Mutating a minibinder against a DUF6894 domain-containing protein

The target is a DUF6894 domain-containing protein from Nitrobacteraceae, and the sequence used here may be just one domain of it.

Target sequence: MRYFFHILDGPKVFPDEIGSRLSNPKFAITQARALATELGKAGALCGSSLVFVLDENGNRIFRCRAN

The binder is a helical miniprotein of 91 residues, with this starting sequence: SKWLEFVKFLVKLKDAAKKKDIKKFESLLTDESIKKYIEIFKSIKSPAKKRIFFIMIGSIYKLVIKKLPNSDGAEARKRSKEFLKKALENQ

This is the structural model for those sequences.
Amino acid sequence: MRYFFHILDGPKVFPDEIGSRLSNPKFAITQARALATELGKAGALCGSSLVFVLDENGNRIFRCRAN
Amino acid sequence: SKWLEFVKFLVKLKDAAKKKDIKKFESLLTDESIKKYIEIFKSIKSPAKKRIFFIMIGSIYKLVIKKLPNSDGAEARKRSKEFLKKALENQ
């Protein structure tokens, strides 16, 4: 199934327009946590970054903060 | 760091597209800057970090298509598509 990892950084939104094909939502959650960790290291973005995971059917799978 | 520089560049580029500032967008995204940032992209070892940049480049391309006029924004559209294409090739 295809999962989309939208990056929200305060008023700045970077929608995932391509997505990634993953076998189950557990891999999507693990990847979202890894993305959030890397966003927190950046320091150049707003301090309230979020990663939102949607599946190809529009279901909300997961949400995590960069911090 | 190269990571911070790349993020700041992509934020500036997105801001120019958001404001429909075609002149600023084209001054930022040149053949030279595409080459520079694709080399940085190729050097990224962390899959998560590489994914972040790929998402940002793709979102900028889609914003350019959505916001900039076809006639006035033709060069910006071309360059943003080229940038995304090169990122895809090096993912």

The site on the target spans a helix bearing L35, E38 and L39, strands bearing F5, I7 and K12 to F14, and loops running from P15 to G19 and from A42 to L45. The binder faces it with helices 1 and 4.

All structures and effects on binding described here are computed, so they are plausible estimates and not measurements. Each round makes one mutation in the template, meaning the best design so far, and compares the variant with it.

Round 1. Does S59->I, in binder helix 4, reduce how well the binder holds onto the target?

Prediction: Yes, the hold is reduced. Binder S59 rests against F14 on a target strand, whereas the isoleucine variant cannot be placed on the target with confidence. Isoleucine branches right next to the backbone, which may be awkward at this helical position. The template keeps S59.

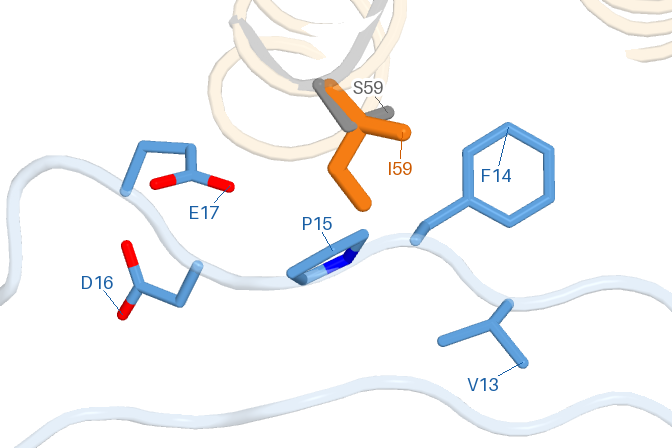
S59->I laid onto the template's pose, with the old side chain in gray, the new one in orange and target residues V13 to E17 in blue. In every panel, a dashed line is a polar contact in that particular model; the text goes by what most predictions agree on, which may be fewer bonds.

Round 2. True or false: the I55->K variant, altered in helix 4, would outperform the template in binding the target.

Prediction: False, it would underperform. Binder I55 lies against target I7 and D16, and with lysine no reliable bound arrangement emerges. Lysine could in principle pair with the aspartate, but burying a charge beside the nonpolar target I7 probably costs more than that would return. The mutation is dropped.

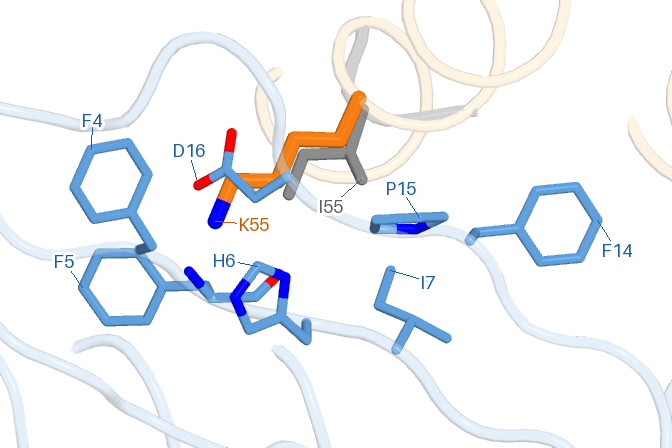
I55->K overlaid on the template's pose, near target F5, I7, F14 and D16.

Round 3. Could W3->L, in helix 1, boost the binder's affinity for the target?

Prediction: No, it likely reduces binding. Binder W3 covers target A42, just past the end of the target helix, and the leucine variant has no dependable position on the target. Leucine is also hydrophobic, so the loss may reflect a need for a broad, flat ring. W3 stays.

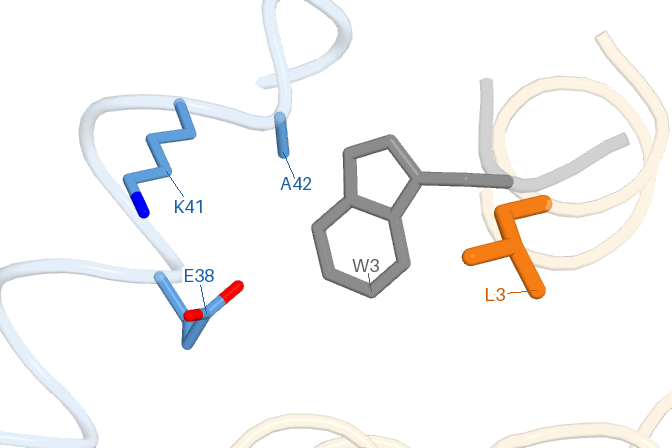
W3->L beside target E38, K41 and A42.

Round 4. Does W3->F, at the same position, hurt binding?

Prediction: No, binding is essentially unchanged. Phenylalanine sits on target A42 as tryptophan does, while target E38 trades its contact with binder I52 for one with binder A48. Set beside the leucine result, this suggests that an aromatic ring is the useful feature. A tie leaves the template as it is.

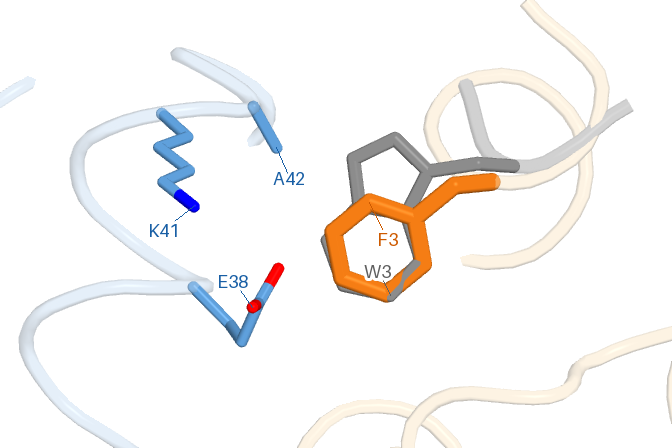
W3->F with target E38, K41 and A42.

Round 5. Does S59->L, in helix 4, loosen the binder's hold on the target?

Prediction: No, the hold is unaffected. Leucine keeps serine's contact with target F14 and reaches target P15, and binder A48 picks up target E38. Helix 1, however, loses contacts with target A44 and K12 and a hydrogen bond to the backbone of target V13. The gains and losses may cancel, and S59 remains.

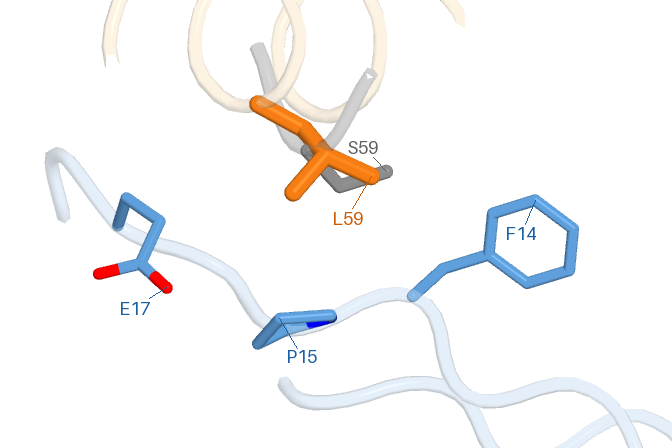
S59->L near target F14, P15 and E17.

Round 6. True or false: the K81->R variant, altered in helix 5, would bind better than the template.

Prediction: False, the two would tie. Neither side chain makes lasting contact with the target. Exchanging one positive residue for another away from the interface presumably changes little, and the mutation is not kept.

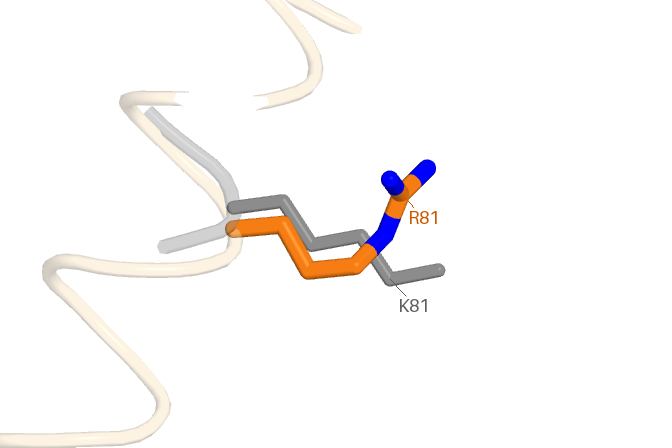
K81->R, with no target residue near enough to draw.

Round 7. Could K49->E, in helix 4, strengthen binding?

Prediction: No, it likely weakens it. Binder K49 lies against E38 on the target helix, and with glutamate the binder's placement becomes uncertain. The mutation reverses the charge next to an acidic residue, so repulsion is a plausible cause. The template retains K49.

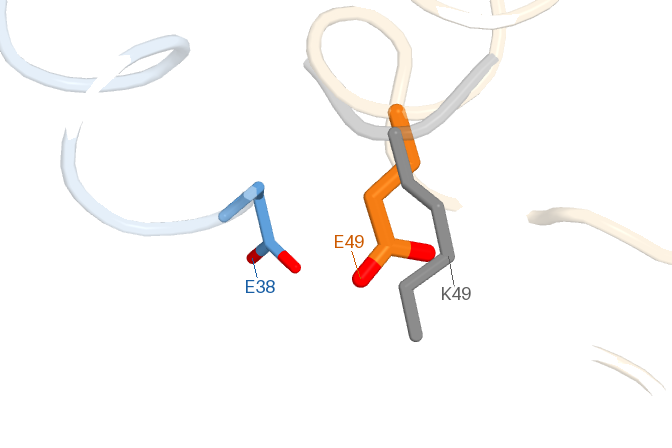
K49->E superimposed on the template's pose, beside target E38.

Round 8. Does I55->V, in helix 4, hurt binding?

Prediction: No, binding stays about the same. Valine preserves isoleucine's contacts with target I7 and D16 and also touches target F14, while binder A48 loses target L35. Valine is smaller but likewise nonpolar and branched at the beta carbon, which seems sufficient here. With no improvement, I55 stays.

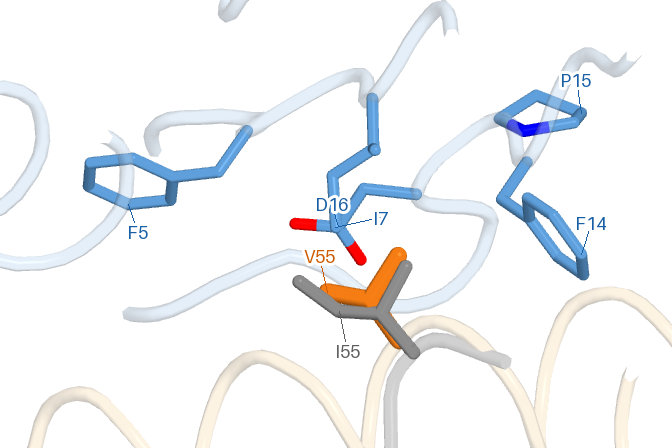
I55->V among target F5, I7, F14, P15 and D16.

Round 9. Does L4->N, in helix 1, reduce the binder's grip on the target?

Prediction: No, the grip becomes firmer. Binder L4 simply leans on A44 in a target loop. Asparagine keeps that contact and adds a hydrogen bond to the same residue's backbone, and elsewhere binder R51 forms a salt bridge with target D16. Loops often leave backbone groups free for bonding, which may be why a small amide suits this spot. L4->N enters the template.

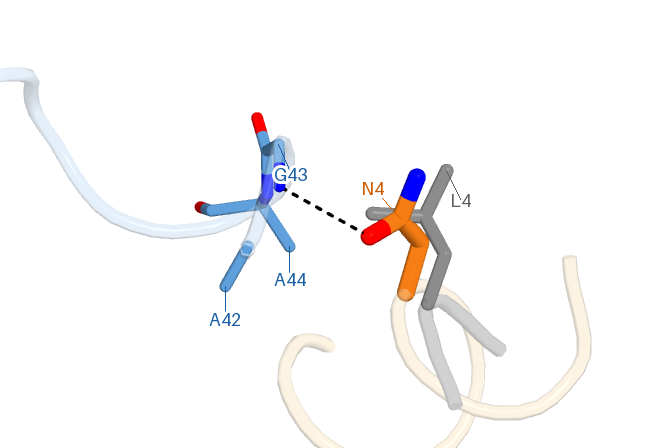
L4->N next to target A42, G43 and A44.

Round 10. True or false: the K8->I variant, altered in helix 1, would outperform the new template in binding.

Prediction: False, it would underperform by a wide margin. Binder K8 only grazes target A44, yet the isoleucine variant yields no trustworthy complex. So light a contact does not explain so large a loss. K8 is retained.

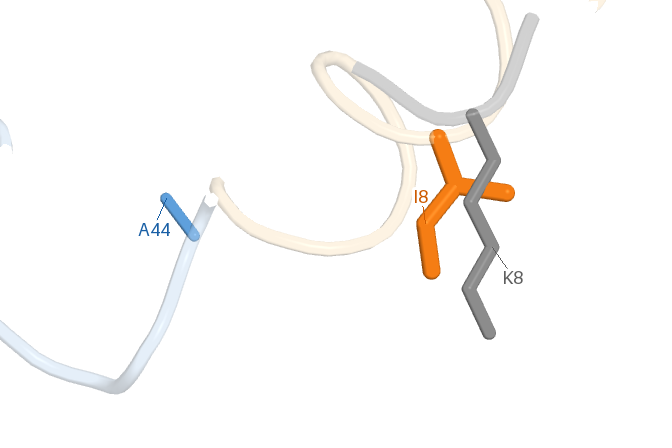
K8->I beside target A44.

Round 11. Could K14->Y, in helix 1, raise the binder's affinity?

Prediction: Yes, it likely boosts binding. Binder K14 touches target F14 and hydrogen bonds to the backbone of target V13. Tyrosine does both and also lies against target K12. Along the helix, binder W3 gains contact with target E38 and a hydrogen bond to its backbone, and binder V7 meets target A42, although binder N4 stops nestling against target A44. An aromatic ring plausibly suits the neighboring phenylalanine and lysine better than another positive charge does. K14->Y is carried forward.

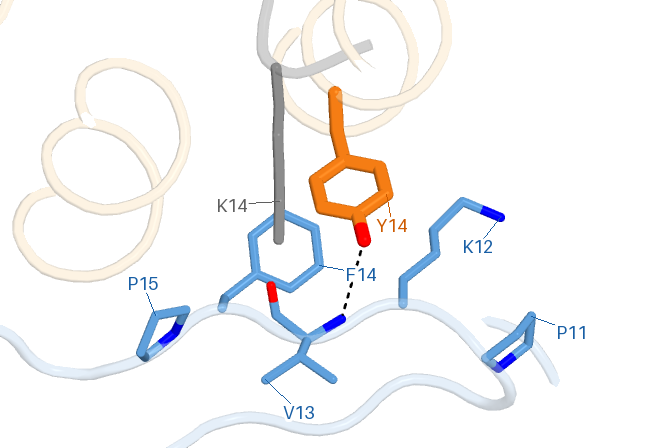
K14->Y along target P11, K12, V13, F14 and P15.

Round 12. Does R51->V, in helix 4, harm binding?

Prediction: No, binding is essentially unchanged. In the current template, binder R51 hydrogen bonds to target S20 and Q31 and rests on target L35. Valine keeps only the nonpolar contact. The hydrogen bonds apparently add little, perhaps because water can satisfy the same groups. The template keeps R51.

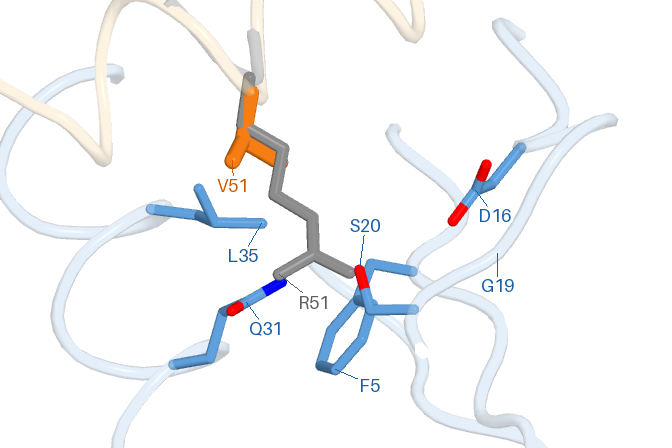
R51->V with target residues including D16, S20, Q31 and L35.

Round 13. Does I52->V, in helix 4, weaken the binder's hold?

Prediction: Yes, the hold is reduced. Binder I52 spans target I7 on a strand and target L35, E38 and L39 on the helix. Valine, shorter by a carbon, retains the leucines but loses target I7 and E38, probably leaving this largely hydrophobic space underfilled. I52 stays.

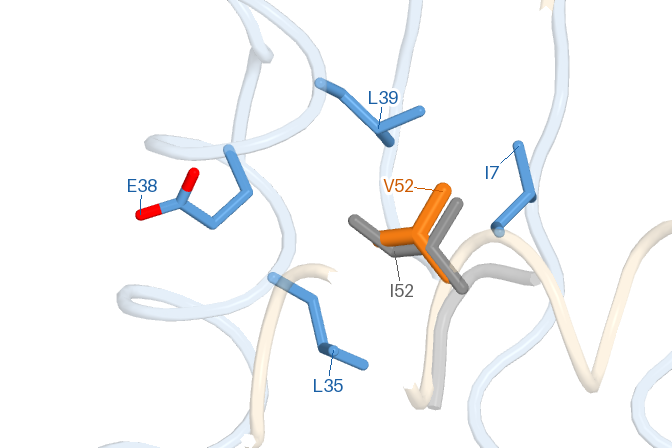
I52->V among target I7, L35, E38 and L39.

Round 14. True or false: the S59->A variant, altered in helix 4, would bind more tightly than the template.

Prediction: False, they would be about level. Serine in this template touches target F14 and P15, and alanine does the same. The hydroxyl therefore seems dispensable, as the tie with leucine also suggests. The template is unchanged.

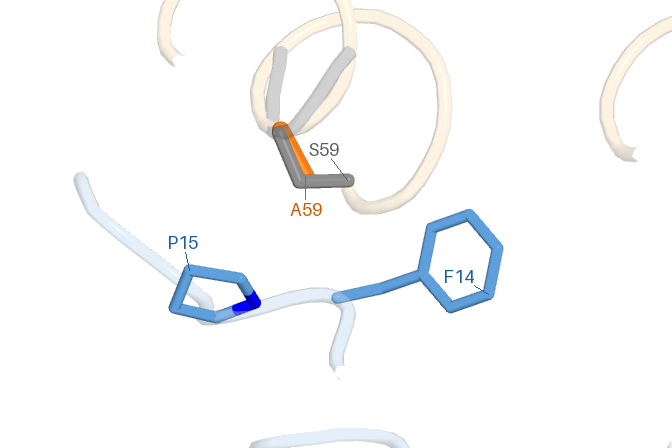
S59->A beside target F14 and P15.

Round 15. Could F53->L, in helix 4, improve binding to the target?

Prediction: Yes, it likely does. Neither residue touches the target consistently. Elsewhere, binder W3 loses its hydrogen bond to the backbone of target E38 and binder V7 loses target A42, so the contacts do not account for the gain. Leucine might settle better within the binder itself, but that is conjecture. F53->L joins the template.

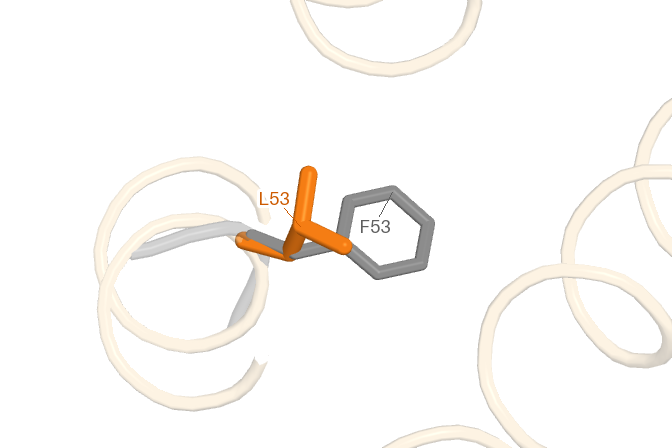
F53->L, with no target residue close enough to be shown.

Round 16. Does I55->M, in helix 4, hurt binding?

Prediction: Yes, it hurts binding badly. Binder I55 now contacts target F5, I7 and D16. Methionine gives up target F5, which binder R51 touches instead. In addition, binder I52 loses target I7 and binder S59 loses target P15. Since valine is tolerated and neither lysine nor methionine is, the position appears to need a compact, branched, nonpolar side chain. The mutation is discarded.

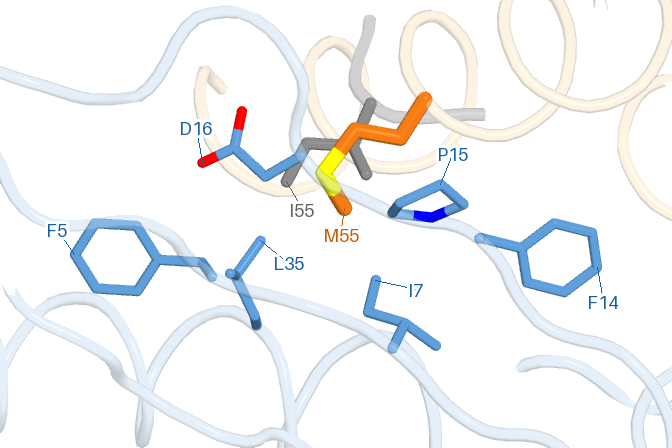
I55->M with target residues including F5, I7, P15 and D16.

Round 17. Does I52->L, in helix 4, reduce how firmly the binder holds the target?

Prediction: Yes, the hold is greatly reduced. Leucine keeps isoleucine's contacts with target I7 and L39 but loses target L35 and E38, and a new salt bridge between binder K62 and target E17 does not compensate. The two side chains are isomers, so the position of the branch probably governs the fit against the target helix. I52 remains.

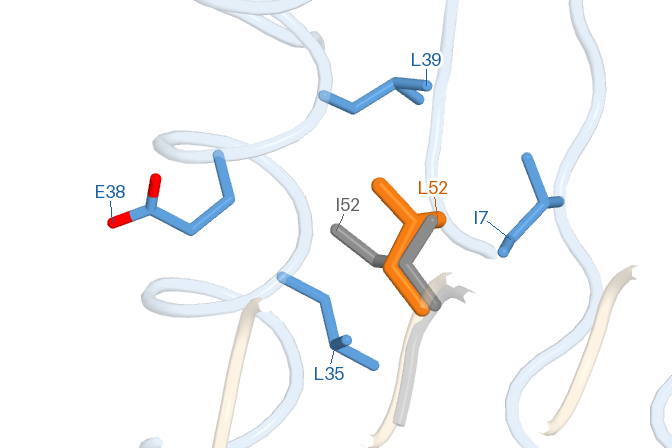
I52->L amid target I7, L35, E38 and L39.

Round 18. True or false: the F54->L variant, altered in helix 4, would outperform the template in binding the target.

Prediction: True, it would outperform it. Binder F54 presses against I18 in a target loop, whereas leucine only brushes it. Less contact is not an obvious reason for a gain, though a smaller side chain may let the helix sit more comfortably beside the loop. F54->L is kept.

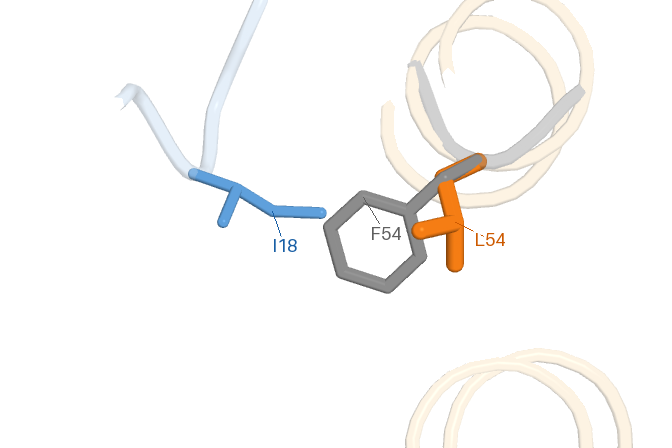
F54->L next to target I18.

The best design of the series carries L4->N, K14->Y, F53->L and F54->L. It is predicted to bind far better than the starting design, and its interface is modelled with confidence.

Final sequence: SKWNEFVKFLVKLYDAAKKKDIKKFESLLTDESIKKYIEIFKSIKSPAKKRILLIMIGSIYKLVIKKLPNSDGAEARKRSKEFLKKALENQ

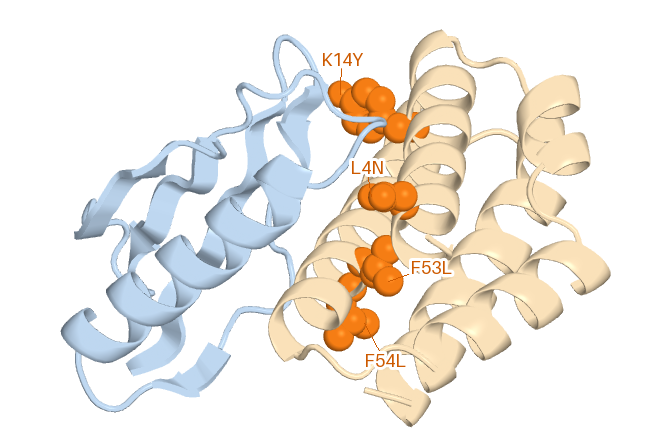
The whole final complex, with the target in pale blue, the binder in pale orange and the side chains that differ from the start as orange spheres.

For this target, the predictions favor closely fitted nonpolar side chains on binder helix 4. Position 52 does best with isoleucine, bridging target I7, L35, E38 and L39, and position 55 takes isoleucine or valine against target I7 and D16. Position 49 prefers lysine to glutamate opposite target E38. Leucine is favored over phenylalanine at 53 and 54, despite little or no target contact. Position 51 accepts arginine or valine, and 59 accepts serine, alanine or leucine.

On binder helix 1, the predictions favor an aromatic ring at position 3 over target A42, and tyrosine at 14 along target K12, V13 and F14. They also favor keeping lysine at 8, beside target A44, and placing asparagine at 4, although its hydrogen bond does not persist in the final complex.

The binder changes they warn against are leucine at 3, isoleucine at 8 or 59, a negative charge at 49, a shorter or differently branched side chain at 52, and a long, flexible one at 55. At those last two positions, even a seemingly conservative hydrophobic swap can carry a large predicted cost.